# Fitting an antibody to BhsA

The target is BhsA, a multiple stress resistance protein from Enterobacterales. Its site is a surface of beta strands, flanked by helices and a short loop.

Target sequence: MAATQIQQNESVGLNEIGVISANNAGTLADLENVLAQKAEAAGAKSFLITSATGNNKIHGTAVIYR

The binder is an antibody Fv, made of heavy-chain and light-chain variable domains.

Starting design: VH: QVQLQESGPGLVKPSETLSLTCTVSGGSISSSGSYWGWIRQPPGKGLEWIGSIHDGEYTDYNPSLKSRVTISVDTSKNQFSLKMNSMTAADTAVYYCARQGGRYVGGIPFYIGGLFDYWGQGTLVTVSS VL: QSALTQPPSVSGAPGQRVAISCTGSSANTGRKILIHWYQQLPRTAPKLLIYGNNKRPSGVPDRFSGSQSGTSASLVITGLQPEDEADYFCQSFDVSSNSIVFGTGTKVTVL

Structure prediction before any mutation:
């Protein structure tokens, strides 16, 4: 099951396990899906997007949690 | 093993632009999932992240420096570069390039908190009249 | 602006145990941090020493260990050796500024 996107207030008490990024996403939804897949592959249960920039070539970063 | 080496001028006049280049060997700078950063250290002081470039194109910058920093890639030379405008004496520092390391999990690049696993030797840049 | 505070210096005799703290300024938010540690020998570039709070890369002696509790982390050196005399920096990711942040640095002196 793909990792769950959370908001910052939902990260309280969770263990950070890394920072991930995704590039070249066509839409925000595509970015979110790629980040969720990367988070799941890293063993995370949830991820918090910390940036998303661009229009047709979106770059995004997220902190991942266990 | 990946190796990194900084090159560029050791002396820059105030208000001018610093231009540094990092040459990478033992790996391709533009491969998917490749992340490369610049870090600086004023003499006798701590480390400050300047910015990173991802997949040869996508950049993240330290917000305190973002207005005057540009990181770019020259894939034909396997190099990435730092330009920093409006240099002052406070910018005197050793400048390092580094690989932002991680591991693959299931073929997807993964970073553990944005760590830096390989560093160049550093180059001192002095800002002086 | 540094979110990670370290003691400026610690010292010990050969064979002793020293500990270096790394404390985040957002300790009251309840978020647990992920810390990496770097060793910087005199006149050299930093080298990754501990990652993911407590994991050692290949080639790092087991006398170096790391731990994390809440927004604070610790690097411990047991059996202190003369070659451990160096500066040590912690590093984390600051969610609010989307930035990589290094600690203030600790000089370890071997007496």
């Amino acid at each position: 099951m793909a990792a769950t996107q959370i908001q910052q207030n939902e990260s309280v008490g969770l263990n950070e396990i890394g920072v991930i990024s995704a590039n070249n996403a066509g839409t925000l939804a595509d970015l979110e899906n790629v980040l969720a897949q990367k988070a799941e592959a890293a063993g995370a249960k949830s991820f918090l997007i910390t940036s998303a920039t661009g229009n047709n070539k979106i770059h995004g970063t997220a902190v991942i949690y266990r | 093993q990946v190796q990194l080496q900084e090159s560029g001028p050791g002396l820059v006049k105030p208000s001018e632009t610093l231009s540094l280049t990092c040459t990478v060997s033992g790996g391709s700078i533009s491969s998917s999932g490749s992340y490369w950063g610049w870090i600086r250290q004023p003499p006798g002081k701590g480390l400050e992240w300047i910015g990173s470039i991802h997949d040869g194109e996508y950049t993240d910058y330290n917000p305190s420096l973002k207005s005057r920093v540009t990181i770019s890639v020259d894939t034909s030379k396997n190099q990435f570069s730092l330009k920093m405008n409006s240099m002052t004496a406070a910018d005197t520092a050793v400048y390092y390039c580094a690989r932002q390391g991680g591991r693959y999990v299931g073929g997807i690049p993964f970073y553990i908190g944005g760590l830096f696993d390989y560093w160049g030797q550093g180059t001192l840049v002095t800002v002086s009249s | 602006q540094s979110a990670l505070t370290q003691p400026p210096s610690v010292s010990g005799a050969p064979g002793q145990r020293v500990a270096i703290s790394c404390t985040g300024s957002s300790a009251n938010t309840g978020r647990k941090i992920l810390i990496h540690w770097y060793q910087q020998l005199p006149r050299t570039a930093p080298k990754l020493l501990i990652y993911g709070n407590n994991k050692r890369p290949s080639g790092v002696p087991d006398r170096f260990s790391g731990s994390q509790s809440g927004t604070s982390a610790s690097l411990v050196i047991t059996g202190l050796q003369p070659e451990d005399e160096a500066d040590y920096f912690c590093q984390s990711f600051d969610v609010s500024s989307n930035s990589i942040v290094f600690g203030t640095g600790t000089k370890v002196t071997v007496l």

Numbering runs sequentially along each chain, without an antibody numbering scheme. All structures and effects on binding here are computed, not measured. Each variant is built from and compared with the parent, the best design so far.

## The strands and their rim

Variant 1 has heavy-chain phenylalanine in place of His54, glycine in place of Pro109 and serine in place of Phe110. His54 rests on target His59, Pro109 has no steady contact, and Phe110 lies against target Ala42 and Ile64. What is your call: keep, cut or indifferent?

Prediction: Cut; computed binding worsens greatly. No reliable pose emerges. Lost nonpolar contact or a floppier loop could contribute, but the mutations cannot be judged separately.

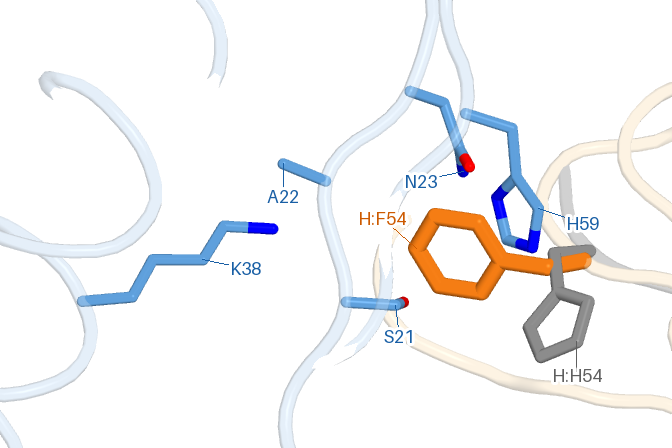
Heavy-chain phenylalanine (orange) in place of His54 (gray), overlaid on the parent's pose near target Ser21, Asn23 and His59 (blue). The close-ups each come from a single predicted structure, whose polar contacts are dashed; the description keeps to bonds found in a majority of the models.

Variant 2 has light-chain arginine in place of Lys32 and leucine in place of Ser96. Lys32 meets target Leu14 and Asn15, while Ser96 has no steady partner. Is binding lost?

Prediction: Yes, modelled binding declines sharply. The antibody's placement is uncertain, so contacts cannot explain why.

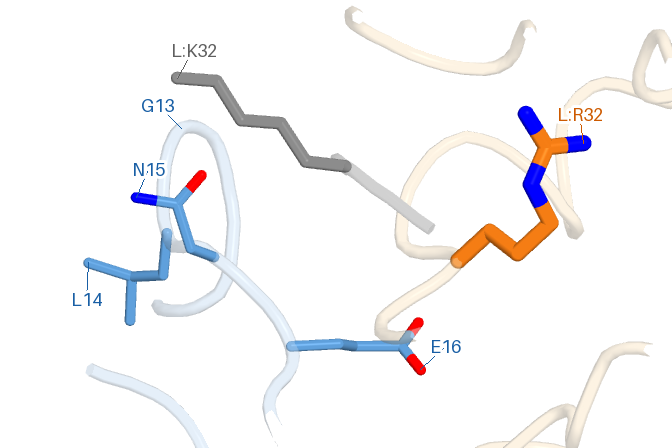
Light-chain arginine in place of Lys32, overlaid on the parent's pose near target Leu14, Asn15 and Glu16.

Variant 3 has aspartate in place of heavy-chain Glu57, which forms a salt bridge with target Lys57, and tyrosine in place of light-chain Phe93, which covers target Val19, Thr50 and Val63. Good or bad for binding?

Prediction: Bad; predicted binding is weaker, with no dependable pose. Aspartate shortens the acid's reach and tyrosine brings a hydroxyl to a largely nonpolar patch; either might matter.

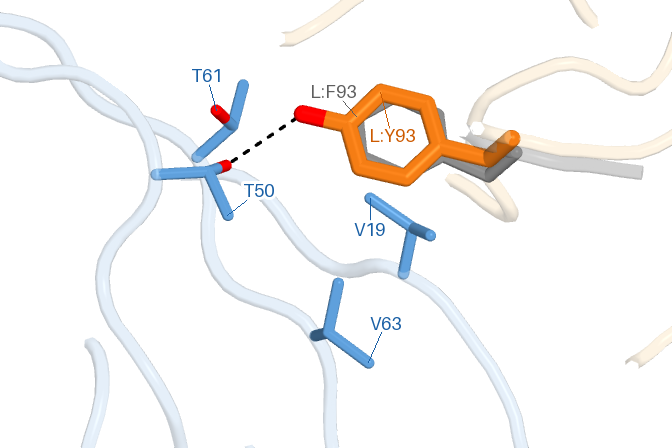
Light-chain tyrosine in place of Phe93, with target Val19, Thr50 and Val63.

Variant 4 has light-chain leucine in place of both Phe93, on that same patch, and Ser96, which lacks a steady contact. Which binds more tightly, variant or parent?

Prediction: The parent, by a wide computed margin. The variant has no clear pose from which to read a cause.

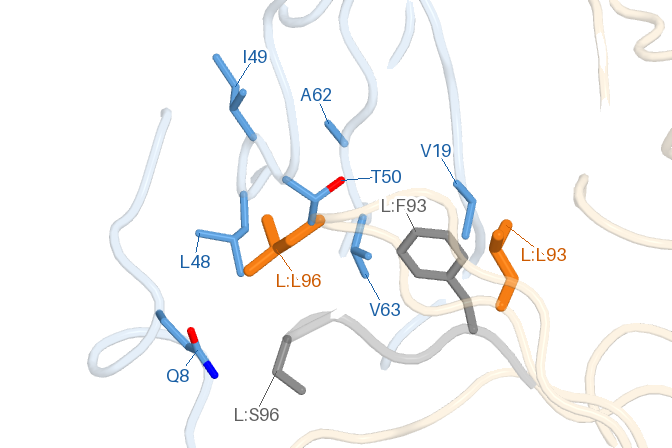
Light-chain leucines in place of Phe93 and Ser96, overlaid on the parent's pose near target Gln8, Val19 and Val63.

## The long heavy-chain loop and its neighbours

Variant 5 has valine in place of heavy-chain Phe110, which contacts target Ala42 and Ile64, and serine in place of light-chain Ile33, which grazes target Glu16. Does recognition improve?

Prediction: No; predicted recognition is about the same, and the parent stays. Val110 sits against target Gly18 and Ile64. Heavy-chain Tyr111 gains packing on target Val19, and light-chain Lys32 gains a backbone hydrogen bond with target Glu16. Losses may offset this: heavy-chain Glu57 and Asp60 release target Lys57 and His59, and light-chain Phe93 leaves target Thr50.

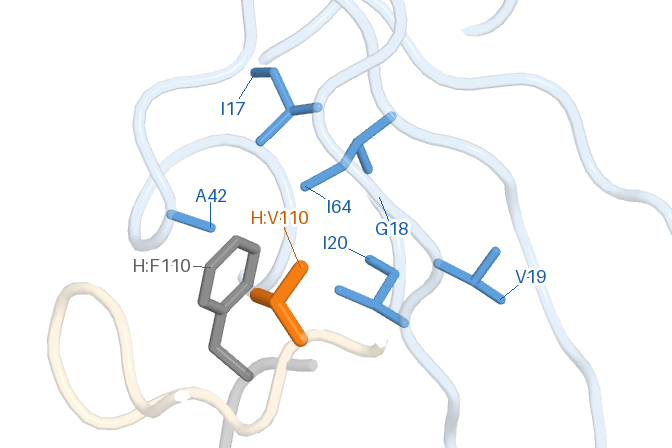
Heavy-chain valine in place of Phe110, with target Gly18, Ala42 and Ile64.

Variant 6 has leucine in place of heavy-chain Phe110, still against target Ala42 and Ile64, plus light-chain serine in place of Gly30 and methionine in place of Val95. Gly30 bonds backbone to backbone with target Gly13, and Val95 nestles among target Gln8, Leu48, Thr50 and Val63. Would this count as affinity maturation?

Prediction: No, expected affinity erodes badly. No convincing pose forms. Larger side chains at light-chain 30 or 95 may crowd their surroundings.

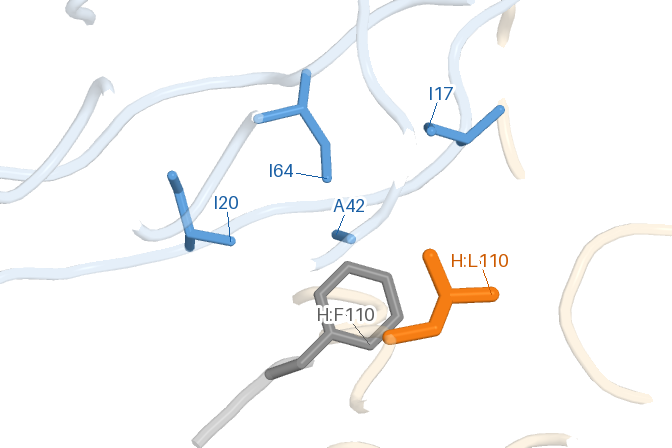
Heavy-chain leucine in place of Phe110, overlaid on the parent's pose near target Ala42 and Ile64.

Variant 7 has valine in place of heavy-chain Phe110, plus light-chain arginine in place of Lys32 and leucine in place of Phe93. On the target, the first old residue touches Ala42 and Ile64, the second Leu14 and Asn15, and the third Val19, Thr50 and Val63. Keep, cut or indifferent?

Prediction: Keep; modelled binding improves, and this becomes the parent. Val110 fits against target Ile17, Gly18 and Ile64. Arg32 contacts target Asn15 and pairs backbones with target Glu16, while Leu93 only brushes the surface. Heavy-chain Tyr35, Glu57 and Asp60 lose their polar links to the target. Each mutation has appeared before without a gain, which suggests that the combination matters.

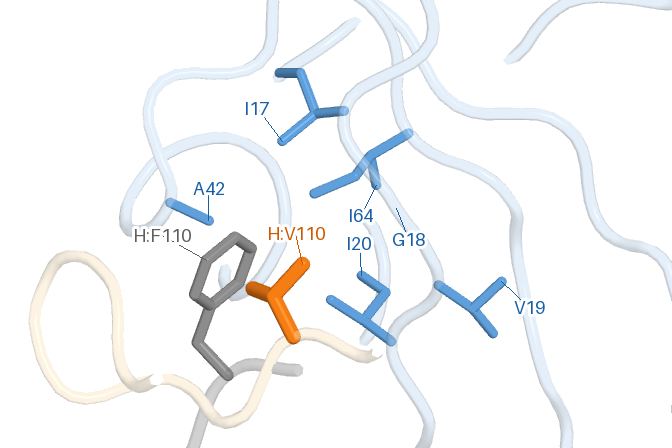
Heavy-chain valine in place of Phe110, with target Ile17, Gly18 and Ile64.

Variant 8 has asparagine in place of heavy-chain Asp55, which hydrogen-bonds to target Asn23, and aspartate in place of light-chain Arg32, which engages target Asn15 and Glu16. Is binding lost?

Prediction: Yes, computed binding falls steeply. The pose is unresolved. An aspartate near target Glu16 might be repelled, though the heavy-chain mutation could also contribute.

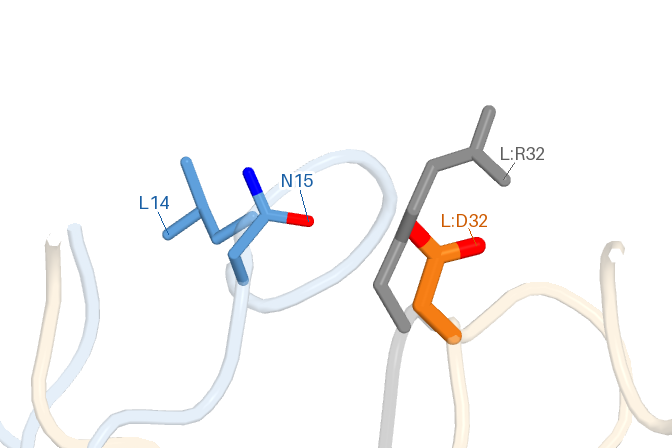
Light-chain aspartate in place of Arg32, overlaid on the parent's pose near target Leu14 and Asn15.

## The flanking helices

Variant 9 has leucine in place of both heavy-chain Ile112 and light-chain Ser96. In this parent they just reach target Gly18 and Gln8, respectively. Good or bad for binding?

Prediction: Good; predicted binding strengthens, and both mutations carry forward. Leu96 lies against target Gln8, Leu112 skims target Ile17, and light-chain Asn98 gains packing on target Thr50. Leucine plausibly covers more of the glutamine's carbon chain than serine can. Leu96 also appears in variants 2 and 4, so any benefit seems to depend on the surrounding sequence.

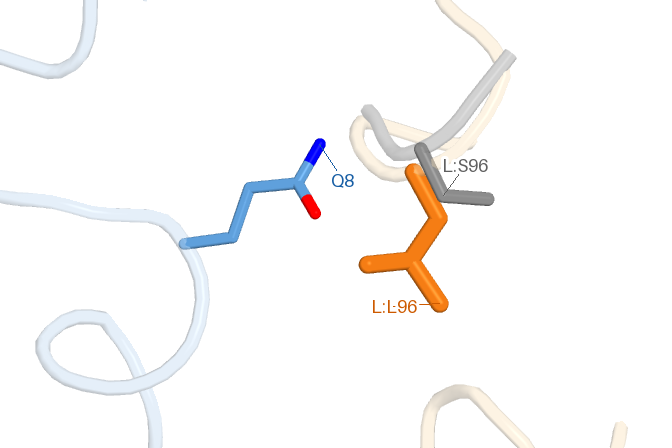
Light-chain leucine in place of Ser96, with target Gln8.

Variant 10 has heavy-chain arginine in place of Tyr58 and glutamate in place of Ile108. Tyr58 rests on target Asn23 and His59, and Ile108 on target Lys38 and Ala41. Which binds more tightly, variant or parent?

Prediction: The parent is expected to bind far more tightly. The variant cannot be placed reliably. Both positions supply packing, which charged side chains may replace poorly.

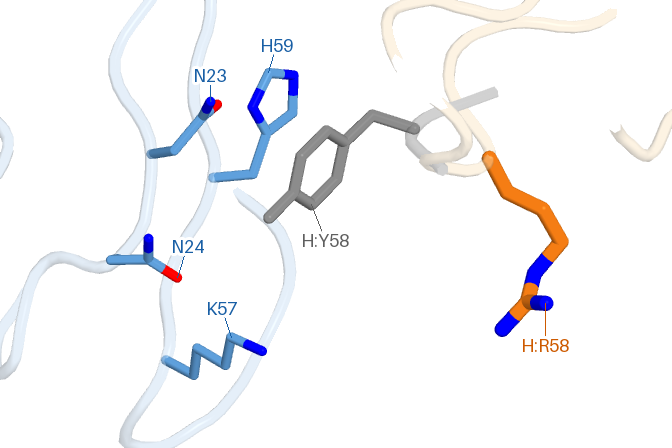
Heavy-chain arginine in place of Tyr58, overlaid on the parent's pose near target Asn23, Lys57 and His59.

Variant 11 has leucine in place of heavy-chain Val105 and proline in place of light-chain Arg31. Val105 touches target Ala42. Arg31 contacts target Val12 and hydrogen-bonds to target Ser11 and the backbone of target Gln8. Does recognition improve?

Prediction: Yes, modelled recognition improves greatly, making this the parent. Leu105 stays on target Ala42, and Pro31 settles against target Ser11 and Tyr65. Light-chain Arg32 adds hydrogen bonds to target Asn15 and the backbone of target Leu14, and the backbone of light-chain Leu34 adds one to target Glu16. Light-chain Asn98 loses its packing on target Thr50. Proline may stiffen the loop in a shape suited to these bonds, but its share cannot be separated from leucine's.

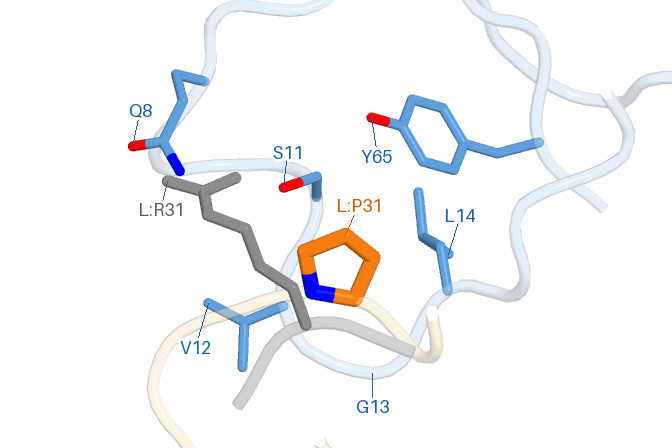
Light-chain proline in place of Arg31, with target Ser11, Leu14 and Tyr65.

## The face and edge of the sheet

Variant 12 has tyrosine in place of heavy-chain Val110 and tryptophan in place of light-chain Val95. Val110 meets target Ile17, Gly18 and Ile64, and Val95 meets target Leu48 and Val63. Is this an affinity-maturing change?

Prediction: No, predicted affinity erodes severely. No trustworthy pose remains, perhaps because one or both rings overfill spaces that fit valine.

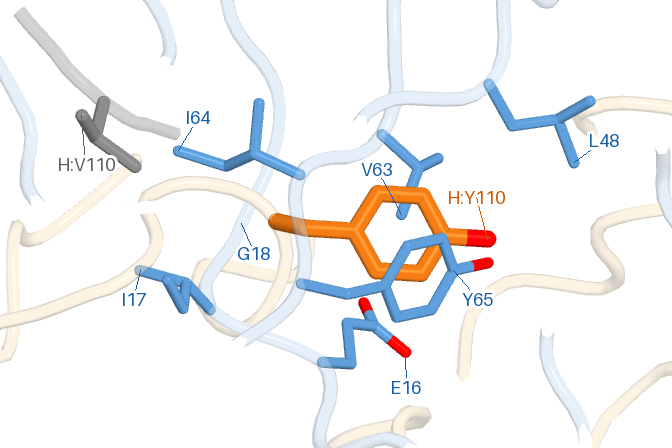
Heavy-chain tyrosine in place of Val110, overlaid on the parent's pose near target Ile17, Gly18 and Ile64.

Variant 13 has light-chain methionine in place of Thr29, lysine in place of Ile33 and leucine in place of Asn98. The old contacts are faint: Thr29 with target Val12, Ile33 with target Glu16, and Asn98 with target Thr50 and Ser51. Keep, cut or indifferent?

Prediction: Cut; computed binding is much worse. Leu98 presses on target Thr50, Met29 has no steady contact, and Lys33 only grazes target Glu16. Light-chain Pro31 leaves target Ser11 and Tyr65. Light-chain Arg32 trades its backbone bond with target Leu14 for other contacts to target Gly13 and Leu14. This loop rearrangement may outweigh the added packing.

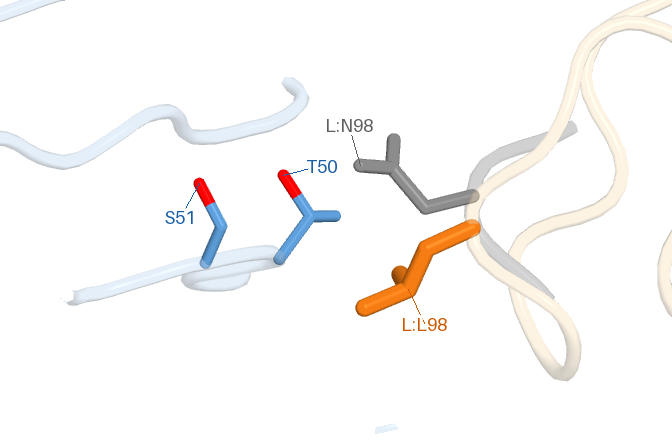
Light-chain leucine in place of Asn98, with target Thr50 and Ser51.

Variant 14 has heavy-chain threonine in place of Leu105 and glutamate in place of Tyr111, plus phenylalanine in place of light-chain Leu93. Leu105 contacts target Ala42, Tyr111 both packs and pairs backbones with target Val19, and Leu93 brushes target Val19 and Val63. Is binding lost?

Prediction: Yes, expected binding drops sharply. The pose is uncertain. Glutamate could in principle keep the backbone bond, so lost nonpolar packing is a plausible cause.

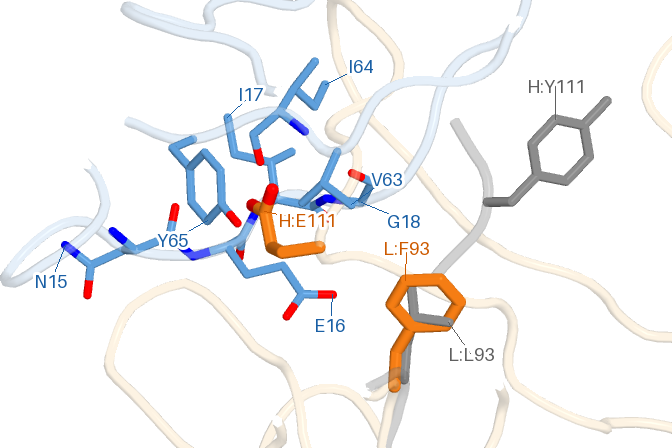
Glutamate in place of heavy-chain Tyr111 and phenylalanine in place of light-chain Leu93, overlaid on the parent's pose near target Glu16, Gly18 and Val63.

Variant 15 has heavy-chain threonine in place of Gly106 and phenylalanine in place of Leu112. The old residues lightly touch target Ala41 and Ile17, respectively. Good or bad for binding?

Prediction: Bad; the modelled loss is large. No firm pose emerges. The loop may need glycine's flexibility or lack room for the added bulk.

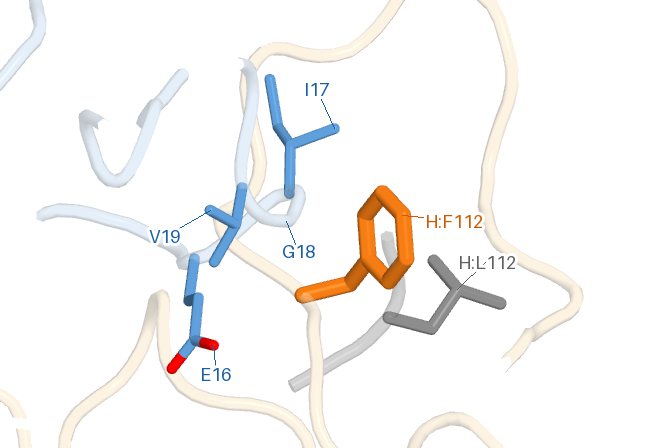
Heavy-chain phenylalanine in place of Leu112, overlaid on the parent's pose near target Ile17 and Gly18.

## Loops around the perimeter

Variant 16 has leucine in place of heavy-chain Tyr58, plus light-chain tryptophan in place of Thr29 and tyrosine in place of Asn98. Tyr58 covers target Asn23 and His59, Thr29 skims target Val12, and Asn98 just reaches target Thr50 and Ser51. Which binds more tightly, variant or parent?

Prediction: The parent, by a large predicted margin. The variant's placement is doubtful, so contacts cannot show whether the lost ring or the added ones are responsible.

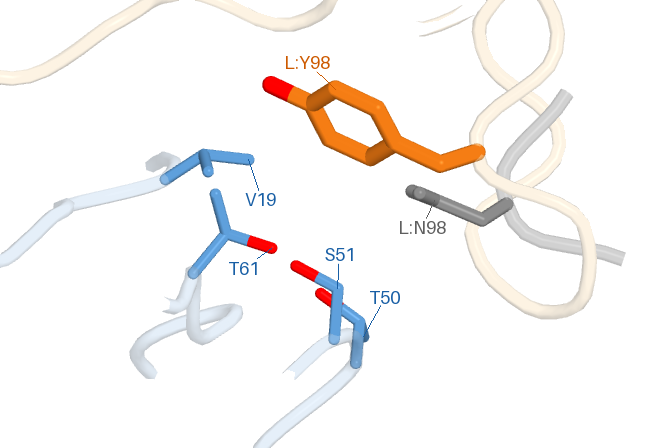
Light-chain tyrosine in place of Asn98, with target Thr50, Ser51 and Thr61.

Variant 17 has threonine in place of heavy-chain Gly106, which grazes target Ala41, and histidine in place of light-chain Arg32, which hydrogen-bonds with target Leu14, Asn15 and Glu16. Does recognition improve?

Prediction: No, computed recognition worsens greatly, leaving no clear pose. Histidine may disturb those bonds, but Thr106, shared with variant 15, is also suspect.

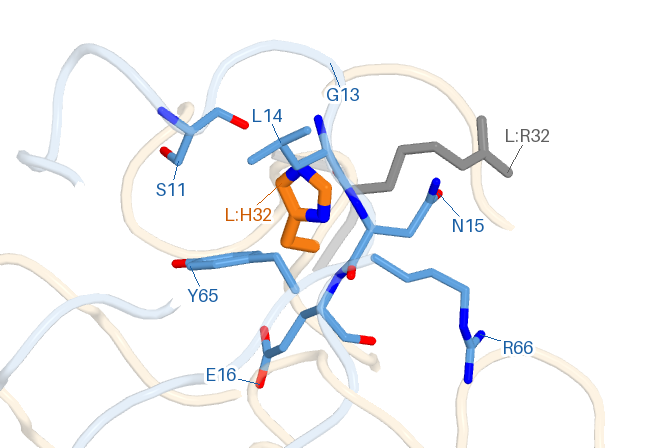
Light-chain histidine in place of Arg32, overlaid on the parent's pose near target Leu14, Asn15 and Glu16.

Variant 18 has proline in place of heavy-chain Tyr58, which lies on target Asn23 and His59, and lysine in place of light-chain Pro31, which meets target Ser11 and Tyr65. Would this mature affinity?

Prediction: No, expected affinity erodes steeply. No reliable pose forms. Losing the tyrosine's packing, the light-chain loop's stiffness, or both could account for it.

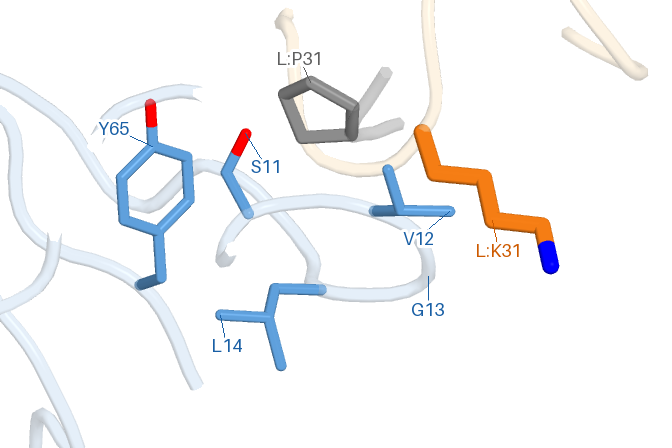
Light-chain lysine in place of Pro31, overlaid on the parent's pose near target Ser11 and Tyr65.

## The whole interface

The best design is variant 11, with a confidently modelled interface and far better predicted binding than the start. It carries heavy-chain Leu105, Val110 and Leu112, and light-chain Pro31, Arg32, Leu93 and Leu96.

Final design: VH: QVQLQESGPGLVKPSETLSLTCTVSGGSISSSGSYWGWIRQPPGKGLEWIGSIHDGEYTDYNPSLKSRVTISVDTSKNQFSLKMNSMTAADTAVYYCARQGGRYLGGIPVYLGGLFDYWGQGTLVTVSS VL: QSALTQPPSVSGAPGQRVAISCTGSSANTGPRILIHWYQQLPRTAPKLLIYGNNKRPSGVPDRFSGSQSGTSASLVITGLQPEDEADYFCQSLDVLSNSIVFGTGTKVTVL

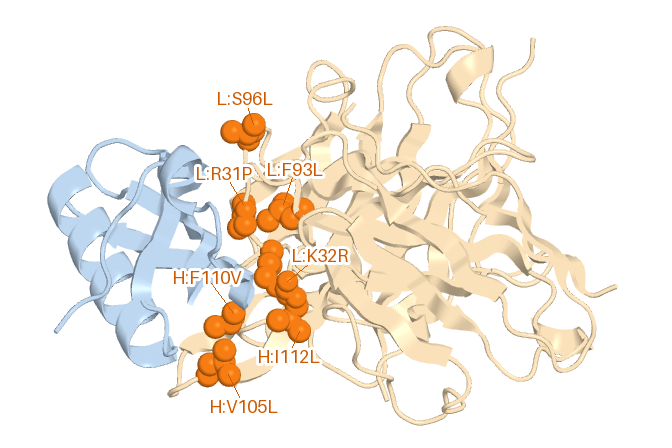
The final complex, with the target pale blue, the binder pale orange and side chains that differ from the start as orange spheres.

Against BhsA, the predictions favor backbone hydrogen bonds along target residues 14 to 19, supplied by light-chain Arg32 and Leu34 and heavy-chain Tyr111. Beside them, they favor a rigid proline at light-chain 31, against target Ser11 and Tyr65.

On the strands, they favor compact nonpolar side chains: heavy-chain Val110 against target Ile17, Gly18 and Ile64, and light-chain Val95 against target Leu48 and Val63. Larger aliphatic residues cover the helices, with heavy-chain Leu105 and Ile108 around target Ala42 and light-chain Leu96 on target Gln8. The rings of heavy-chain His54 and Tyr58 hold target His59.

The predictions disfavor variants with acids at light-chain 32 or heavy-chain 108 and 111, extra bulk at light-chain 95 or heavy-chain 106, or a replacement for heavy-chain Tyr58. All of these mutations come with others, so each warning is an inference, and a mutation from a poor combination can still belong in a better one.